Our target was a cysteine protease from an unclassified Caudoviricetes virus, possibly just one domain of it: MIQAEMRTGDACILWVRDHGQSDVCNMVAGLVCTLAGWVHNTADRVLDCRTEPGDASIIAKGGEQMRAGFDFVAQGLRQLEASFPQELRFLEK

Our starting binder was this antibody Fv: VH: EVQLVESGGGLVQPGGSLRLSCVASGFPFDLFDMNWVRQAPGKGLEWLSYIGGRKPVTYYADSVKGRFTISRDNAKNSMYLQMNSLRAEDTAVYYCVRERLRLLPDYPDDDGQSWGQGTLVTVSS VL: DIVMTQSPLSLPVTPGEPASISCRSSQSLKLGGKNILDWYLQKPGQSPQLLIYLGSRRASGVPDRFSGSGSGTDFTLKISRVEAEDVGVYYCMQPLDPDTFGQGTRLEIK

The predicted pose of the binder on its target:
């Protein structure tokens, strides 16, 4: 089961870990990759932007435009969790 | 080979000004975030300032805010620290620091942080 | 500002023995499930080098005898077997708000 965790605020994190069904993994990877590109171009500072099998993290701080990207990706993750509740768990704070 | 070479240090009187330079080579300078860090003789490390690579946002430590200005010139692969209103407590070795590169997943792993050798600034009458 | 407090400030060790250095922050460095805490080593006569980032990830080229652990406000750097080349001053640092170093721990061979 894929575990996704997001916090937003002045500093934002998306942390995605573990494995699920390959179709759901690929959809989540698409969202993660999109957010990685977004924060690289909009964040005041990127603290981490890593992807490894079963452990991906995007950590950034500063900027309303940057934070809007996290909010956008959160919408995608909520929809995936609703569609595949046995494959993805998404924790928002 | 990644190289960071600081220059511009020297002896200056209190209230004076200096401009430090850091010339970078061996990497795509405009992609990397950069810092200044100092170390007073016999003392620990103190972070001073940060400047973003792709988005040139700046941050400063409270101890230098309003007196020091970080800047960069990507065409010259150079970063600068303009130091004004210098005080005796600003006496230190000043390091140029390249942050870890955080790129999209398909880029080669270049997550190493690099430090220059430092340049000495002495503020004394 | 987030205050970083290290202990001990001086750590004499015998080669081959383990060493442990503590770092405490005045505020939590936890963001989601990640801890935003780095460790540095400054060897005698050298510039500092990054050892550990995000609390526990080893930087490139760092031997696996170095490990970082802890969470929230309490962090530990461990060296499983101290070697002569490990002498120097160790610093913890938080890059979350804004960058702050601990005061340093001098590791020496006794």
């Amino acid at each position: 089961m894929i575990q996704a965790e997001m916090r937003t605020g002045d500093a934002c994190i998306l942390w995605v870990r573990d494995h699920g069904q390959s179709d759901v993994c690929n959809m989540v990877a698409g969202l993660v990759c999109t957010l990685a590109g977004w924060v690289h171009n909009t964040a005041d500072r990127v603290l981490d932007c890593r992807t490894e099998p079963g452990d991906a993290s995007i950590i950034a701080k500063g900027g309303e435009q940057m934070r809007a990207g996290f909010d956008f990706v959160a919408q995608g993750l909520r929809q995936l969790e609703a569609s595949f509740p046995q494959e993805l768990r998404f924790l928002e704070k | 080979e990644v190289q960071l070479v600081e220059s511009g240090g020297g002896l200056v009187q209190p209230g004076g000004s200096l401009r430090l330079s850091c010339v970078a080579s061996g990497f795509p300078f405009d992609l990397f975030d950069m810092n200044w860090v100092r170390q007073a003789p016999g003392k620990g490390l103190e972070w001073l300032s940060y400047i973003g690579g792709r988005k040139p946002v700046t941050y400063y430590a409270d101890s230098v805010k309003g007196r020091f200005t970080i800047s960069r010139d990507n065409a010259k692969n150079s970063m600068y620290l303009q130091m004004n209103s210098l005080r005796a407590e600003d006496t230190a070795v000043y390091y140029c620091v390249r942050e870890r590169l955080r790129l999209l997943p398909d880029y080669p792993d270049d997550d190493g942080q690099s430090w220059g050798q430092g340049t000495l600034v002495t503020v004394s009458s | 500002d987030i205050v970083m407090t290290q202990s001990p400030l001086s750590l004499p060790v015998t080669p081959g023995e383990p060493a442990s250095i503590s770092c405490r922050s005045s505020q939590s460095l936890k963001l989601g499930g990640k801890n935003i805490l780095d460790w540095y080593l400054q060897k005698p006569g050298q510039s500092p080098q990054l050892l550990i980032y995000l609390g526990s990830r080893r930087a490139s080229g760092v031997p696996d005898r170095f490990s970082g652990s802890g969470s929230g406000t309490d962090f530990t750097l461990k060296i499983s077997r101290v070697e002569a080349e490990d002498v120097g001053v160790y610093y913890c640092m938080q890059p979350l708000d804004p960058d702050t170093f601990g005061q340093g721990t001098r590791l020496e061979i006794k």

The site centred on a target strand running from Asp44 to Arg50. The heavy chain reached from that strand to His40 on the adjoining helix, while the light chain extended across the strands bearing Ile13, Trp15, Ile59 and Lys61. I will label antibody residues heavy or light, numbered sequentially along each chain, so any unlabelled residue is the target's. All structures and binding effects here were computed, and would need experiments to confirm them. Each round was built on and compared with the best design so far, which I will call the reference.

Round one combined light G33I and Y53D. Light Gly33 had hydrogen-bonded through its backbone to Glu5, and light Tyr53 had lain against Arg50 and hydrogen-bonded to it. The predicted effect on binding was unfavorable, so the starting design stayed. Light Ile33 reached Trp15, but light Asp53 found no lasting partner. Giving up either Glu5 or Arg50 could explain the decline.

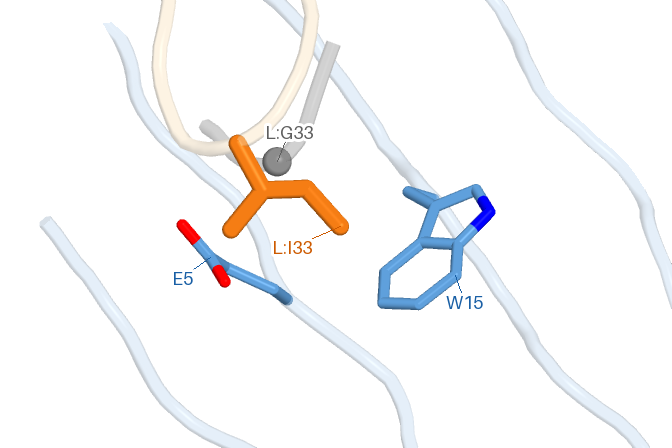
Light G33I near Glu5 and Trp15, with the old side chain gray, the new one orange and target residues blue. Each close-up shows one of several predicted models, with close polar atoms joined by dashes; the text counts only contacts that most of the models share.

Round two tried heavy R102K, where the arginine had rested on Val46 and bonded through its backbone to His40. The model suggested a more potent binder, and this became the reference. The lysine kept the His40 bond without the Val46 packing. A slimmer cation may have fitted better, though the contacts gave no clear explanation.

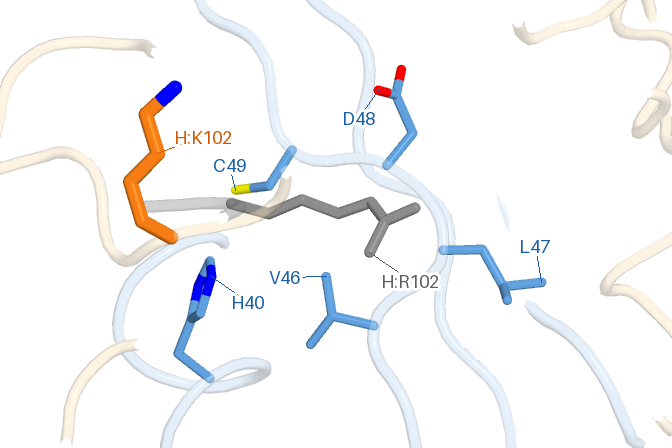
Heavy R102K beside target His40 and Val46 through Cys49.

Round three brought heavy V57L, heavy D109E and light G33P. Heavy Val57 had touched Asp44, heavy Asp109 had no regular partner, and light Gly33 had bonded to Glu5. The combination was predicted to be strongly unfavorable and was dropped. Heavy Leu57 still met Asp44, heavy Glu109 stayed free, and light Pro33 pressed against Glu5, Ile13 and Trp15 without the hydrogen bond. Proline stiffens a loop and lacks a backbone NH, making it a plausible but unproven cause.

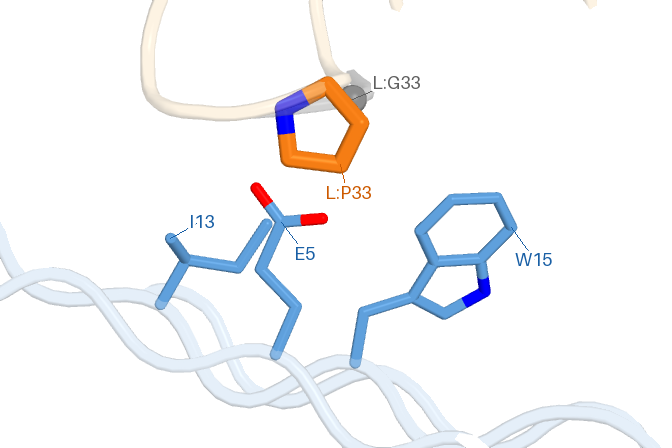
Light G33P with target Glu5, Ile13 and Trp15.

Round four introduced heavy G52R, heavy R54K and light P98L. Heavy Gly52 had made no stable contact, heavy Arg54 had hydrogen-bonded to Asn41, and light Pro98 had grazed Lys61. The computed verdict on binding was favorable, and all three were carried forward. Heavy Arg52 hydrogen-bonded to the backbone of His40 and Ala43 and leaned on Asp44, whose backbone now bonded to heavy Tyr50. Heavy Lys54 met His40, and light Leu98 brushed Arg45. Arginine suits exposed backbone carbonyls, which may have helped, although no mutation was tested separately.

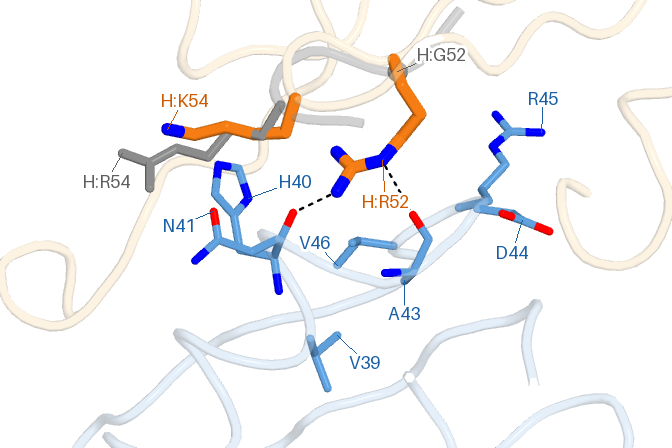
Heavy G52R and R54K near target His40, Asn41, Ala43 and Asp44.

Round five replaced that backbone-binding arginine through heavy R52L, alongside heavy D109E and light D97F. Heavy Asp109 had sat near the like-charged Glu52, and light Asp97 had skimmed Lys61. The binder was expected to be less potent, and the reference stood. Heavy Leu52 kept only Asp44 packing, heavy Glu109 had no steady contact, and the backbone of light Phe97 bonded to Lys61. Leucine's side chain cannot donate hydrogen bonds, which probably contributed.

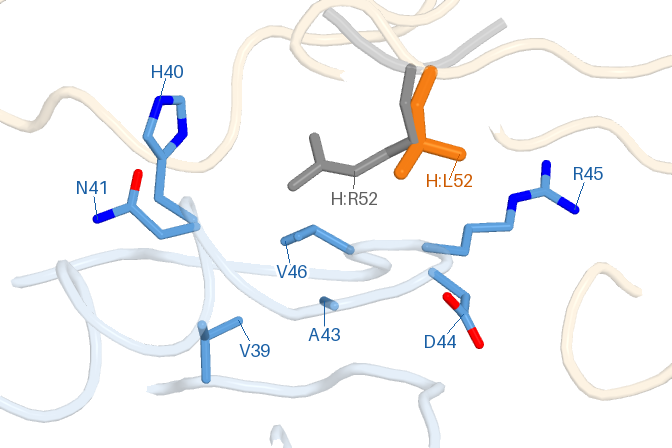
Heavy R52L near target His40, Ala43 and Asp44.

Round six tested light P95Y, at a proline in faint contact with Arg45 and Leu47. It was modelled as neutral for binding and was not kept. The tyrosine settled on Leu47, while heavy Arg100 let go of the Leu47 backbone and Asp48. Gains and losses may have cancelled.

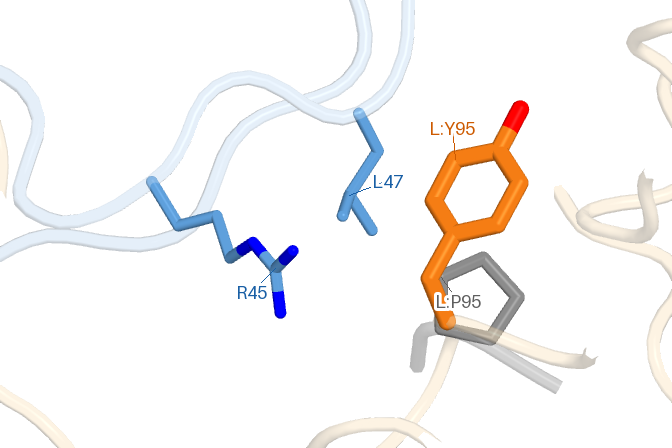
Light P95Y beside target Arg45 and Leu47.

Round seven paired light L96D and D97F. Light Leu96 had bonded through its backbone to Lys61, which light Asp97 only grazed. The binding prediction was far worse, and both were discarded. Light Asp96 formed a salt bridge with Lys61 instead, and light Phe97 hardly engaged it. Heavy Tyr50 lost its Asp44 bond and heavy Tyr59 its Arg45 packing, so the new charge pair perhaps came with wider disruption.

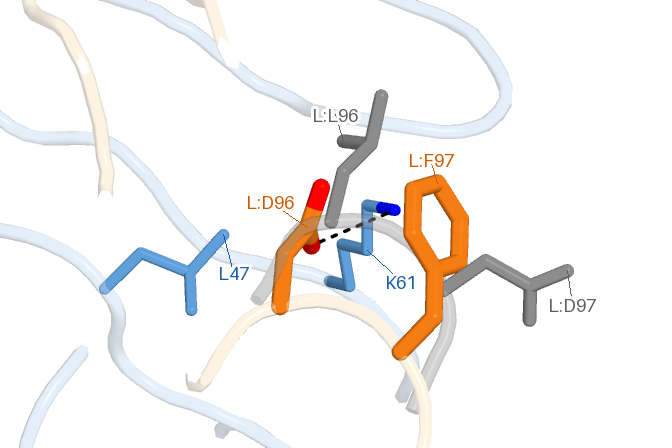
Light L96D and D97F with target Leu47 and Lys61.

Round eight made heavy R100H and L103T. The arginine had held the Leu47 backbone and paired with Asp48, and the leucine had rested on His40. Predicted potency fell, leaving the reference unchanged. Heavy His100 had no persistent contact, and heavy Thr103 scarcely reached Cys49. Round six had shed the same arginine contacts without a net cost, so their loss may not be the whole explanation.

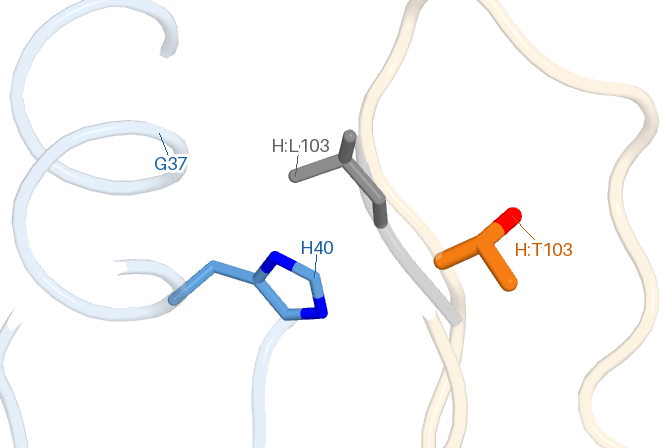
Heavy L103T near target Gly37 and His40.

Round nine tried light Y53H and R57Y. The tyrosine had by now only brushed Asp48 and Arg50, while the arginine lay against Arg50 and formed salt bridges with Glu52 and Asp55. The pair was computed to be neutral and was set aside. Light His53 hydrogen-bonded to Asp48, and light Tyr57 met Arg50 and hydrogen-bonded to Asp55. Those bonds, with less charge repulsion, may have offset the missing salt bridges.

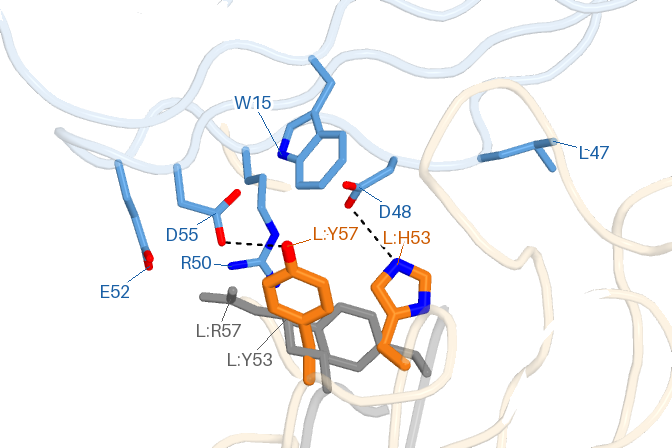
Light R57Y and Y53H among target Asp48, Arg50, Glu52 and Asp55.

Round ten made light G33L alone, at the glycine bonded to Glu5. The call on predicted binding was unfavorable, so glycine stayed. The leucine gained Trp15 packing and lost the Glu5 bond, as isoleucine and proline had. This suggested that the loop needed glycine's small size or backbone freedom more than added hydrophobic contact.

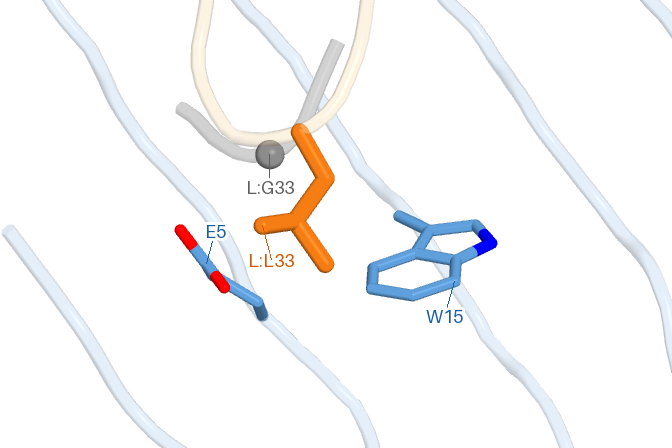
Light G33L with target Glu5 and Trp15.

Round eleven combined light G32F and D97P. The glycine had only skirted Glu5 and Arg7, and the aspartate Lys61. The modelled binder was much less potent and was rejected. Light Phe32 spread over Arg7, Ala11, Cys12 and Ile13, and light Pro97 grazed Arg45, but light Leu31 lost Ile13. The ring may have crowded its neighbour, or the proline may have distorted its own loop.

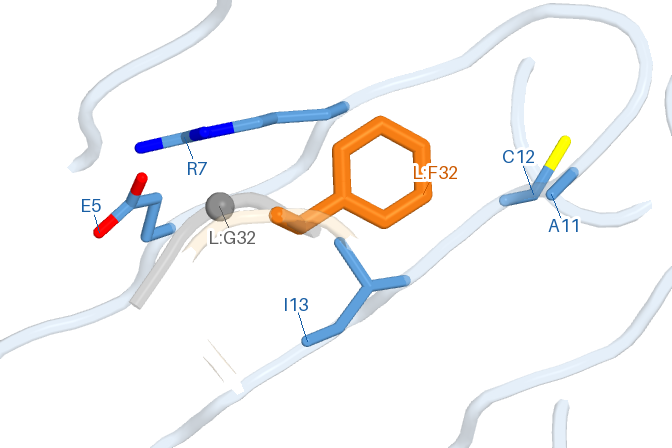
Light G32F near target Arg7, Ala11, Cys12 and Ile13.

Round twelve joined light K34R to light P95Y. The lysine had lain across Ile13, Trp15 and Ile59, near the positive Arg50, and the proline had brushed Arg45 and Leu47. The pair was predicted to favor binding and became the reference. Light Arg34 formed salt bridges with Asp48 and Asp55 and packed against Ser57 and Ile59. Light Tyr95 covered Leu47, and heavy Asp109 paired with Arg50. Since the tyrosine alone had been neutral, the arginine's reach to these acids probably made the difference, perhaps with the tyrosine's help.

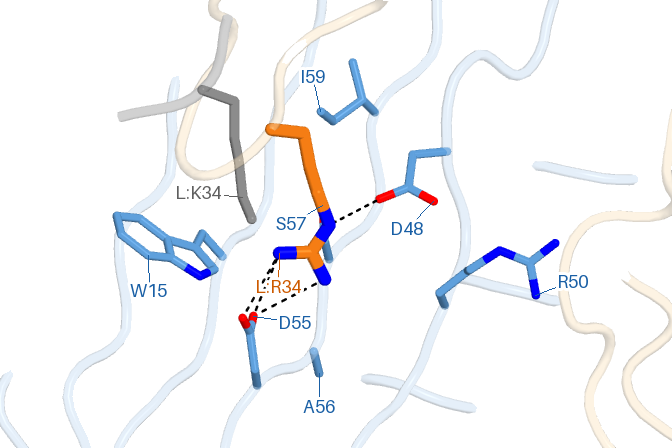
Light K34R among target Asp48, Asp55, Ser57 and Ile59.

Round thirteen tested heavy L104A and light D99Y. The leucine had no steady partner, and the aspartate had paired with Arg45. Computed binding came out about the same, and neither was adopted. Heavy Ala104 bonded backbone to backbone with Cys49, and light Tyr99 lay on Arg45. Arg45 also lost its salt bridge to heavy Glu99, but gained bonds to the backbone of light Tyr95 and Leu96, which possibly compensated.

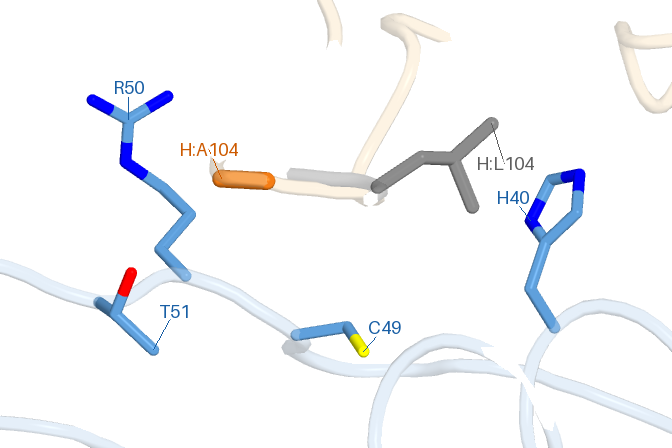
Heavy L104A near target His40, Cys49, Arg50 and Thr51.

Round fourteen made light G33I and R57N. In this reference, the glycine just reached Trp15 and the arginine paired with Glu52. Expected potency dropped, and the reference held. Light Ile33 packed against Trp15, while light Asn57 merely grazed Arg50. Both the lost salt bridge and the replaced glycine were plausible causes.

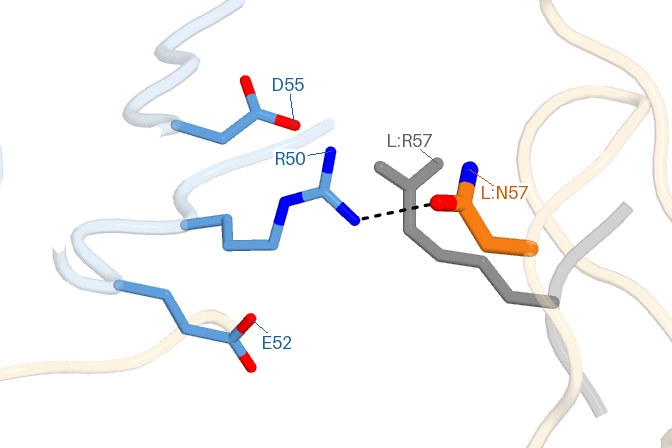
Light R57N with target Arg50, Glu52 and Asp55.

Round fifteen introduced heavy L103R and light L54W. Heavy Leu103 had shared a backbone hydrogen bond with Cys49, and light Leu54 had rested on Asp48. The mutations were unfavorable for modelled binding and were left behind. Heavy Arg103 touched His40 and Cys49 without that bond, light Trp54 covered Asp48 and Arg50, and heavy Asp109 lost its Arg50 salt bridge. The added bulk may have displaced useful polar contacts.

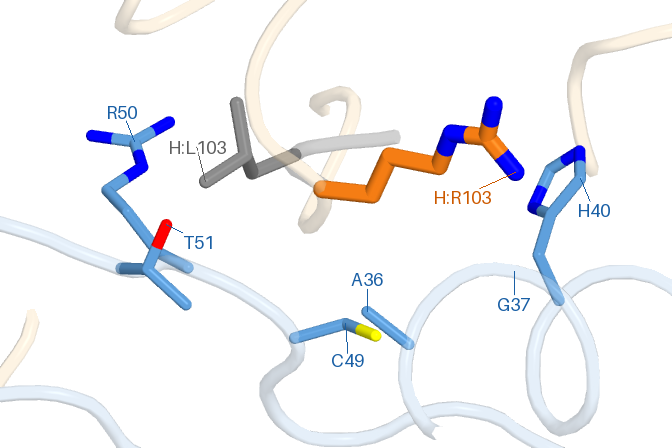
Heavy L103R near target His40, Cys49 and Arg50.

Round sixteen combined heavy Y50P with light D97L and L98K. Heavy Tyr50 had bonded to the Asp44 backbone and leaned on Arg45, while light Asp97 and Leu98 had skimmed Lys61 and Arg45, respectively. The binding prediction was unfavorable, and none was retained. Heavy Pro50 and light Lys98 made no lasting contact, light Leu97 stayed marginal, and heavy Glu99 lost Arg45. Removing the tyrosine likely contributed, though it was not isolated.

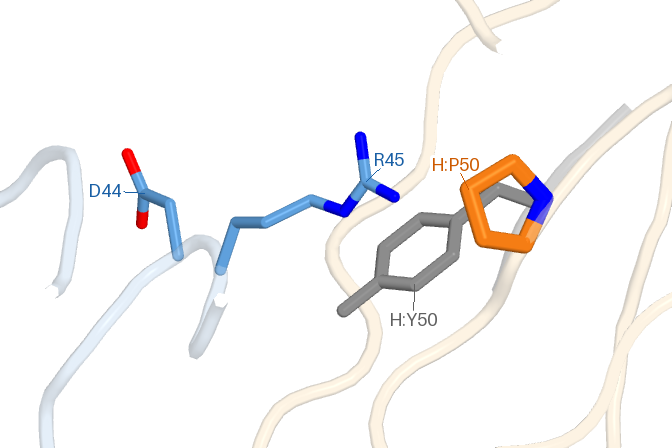
Heavy Y50P beside target Asp44 and Arg45.

The best design was therefore the one from round twelve, carrying heavy G52R, R54K and R102K with light K34R, P95Y and P98L. It was predicted to bind far better than the start, with a confidently modelled interface.

Here is its sequence: VH: EVQLVESGGGLVQPGGSLRLSCVASGFPFDLFDMNWVRQAPGKGLEWLSYIRGKKPVTYYADSVKGRFTISRDNAKNSMYLQMNSLRAEDTAVYYCVRERLKLLPDYPDDDGQSWGQGTLVTVSS VL: DIVMTQSPLSLPVTPGEPASISCRSSQSLKLGGRNILDWYLQKPGQSPQLLIYLGSRRASGVPDRFSGSGSGTDFTLKISRVEAEDVGVYYCMQYLDLDTFGQGTRLEIK

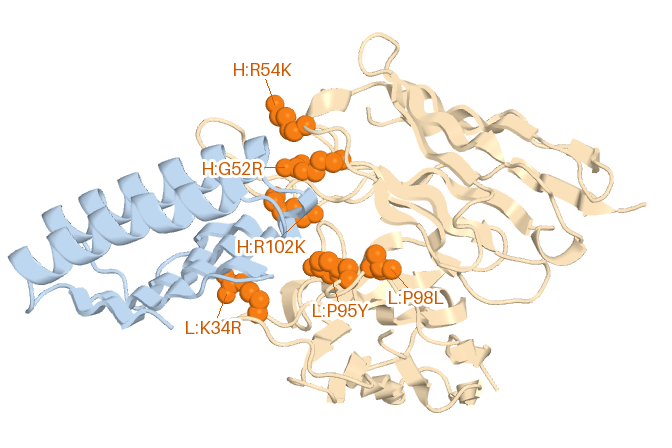
The final complex, with the target pale blue, the binder pale orange and side chains that differ from the start as orange spheres.

So what did this target want? The predictions favored long, positive side chains at particular places: heavy Arg52 at the His40 and Ala43 backbone, heavy Lys102 along Val46 and Leu47, and light Arg34 at Asp48 and Asp55. Of these, only the lysine was introduced alone. Around them, heavy Tyr50 and Lys55 held Asp44, heavy Glu99 and light Asp99 paired with Arg45, and light Leu31 covered Ile13 and Ile59. Light position 57 accepted arginine or, in one combination, a hydrogen-bonding tyrosine.

The predictions also favored keeping glycine at light 33. With less certainty, because the mutations came in groups, they argued against replacing heavy Tyr50, Arg52 or Leu103, or light Leu96 or Asp97, and against large aromatics at light 32 and 54. Extra hydrophobic packing generally did not improve predicted binding when it cost a backbone hydrogen bond.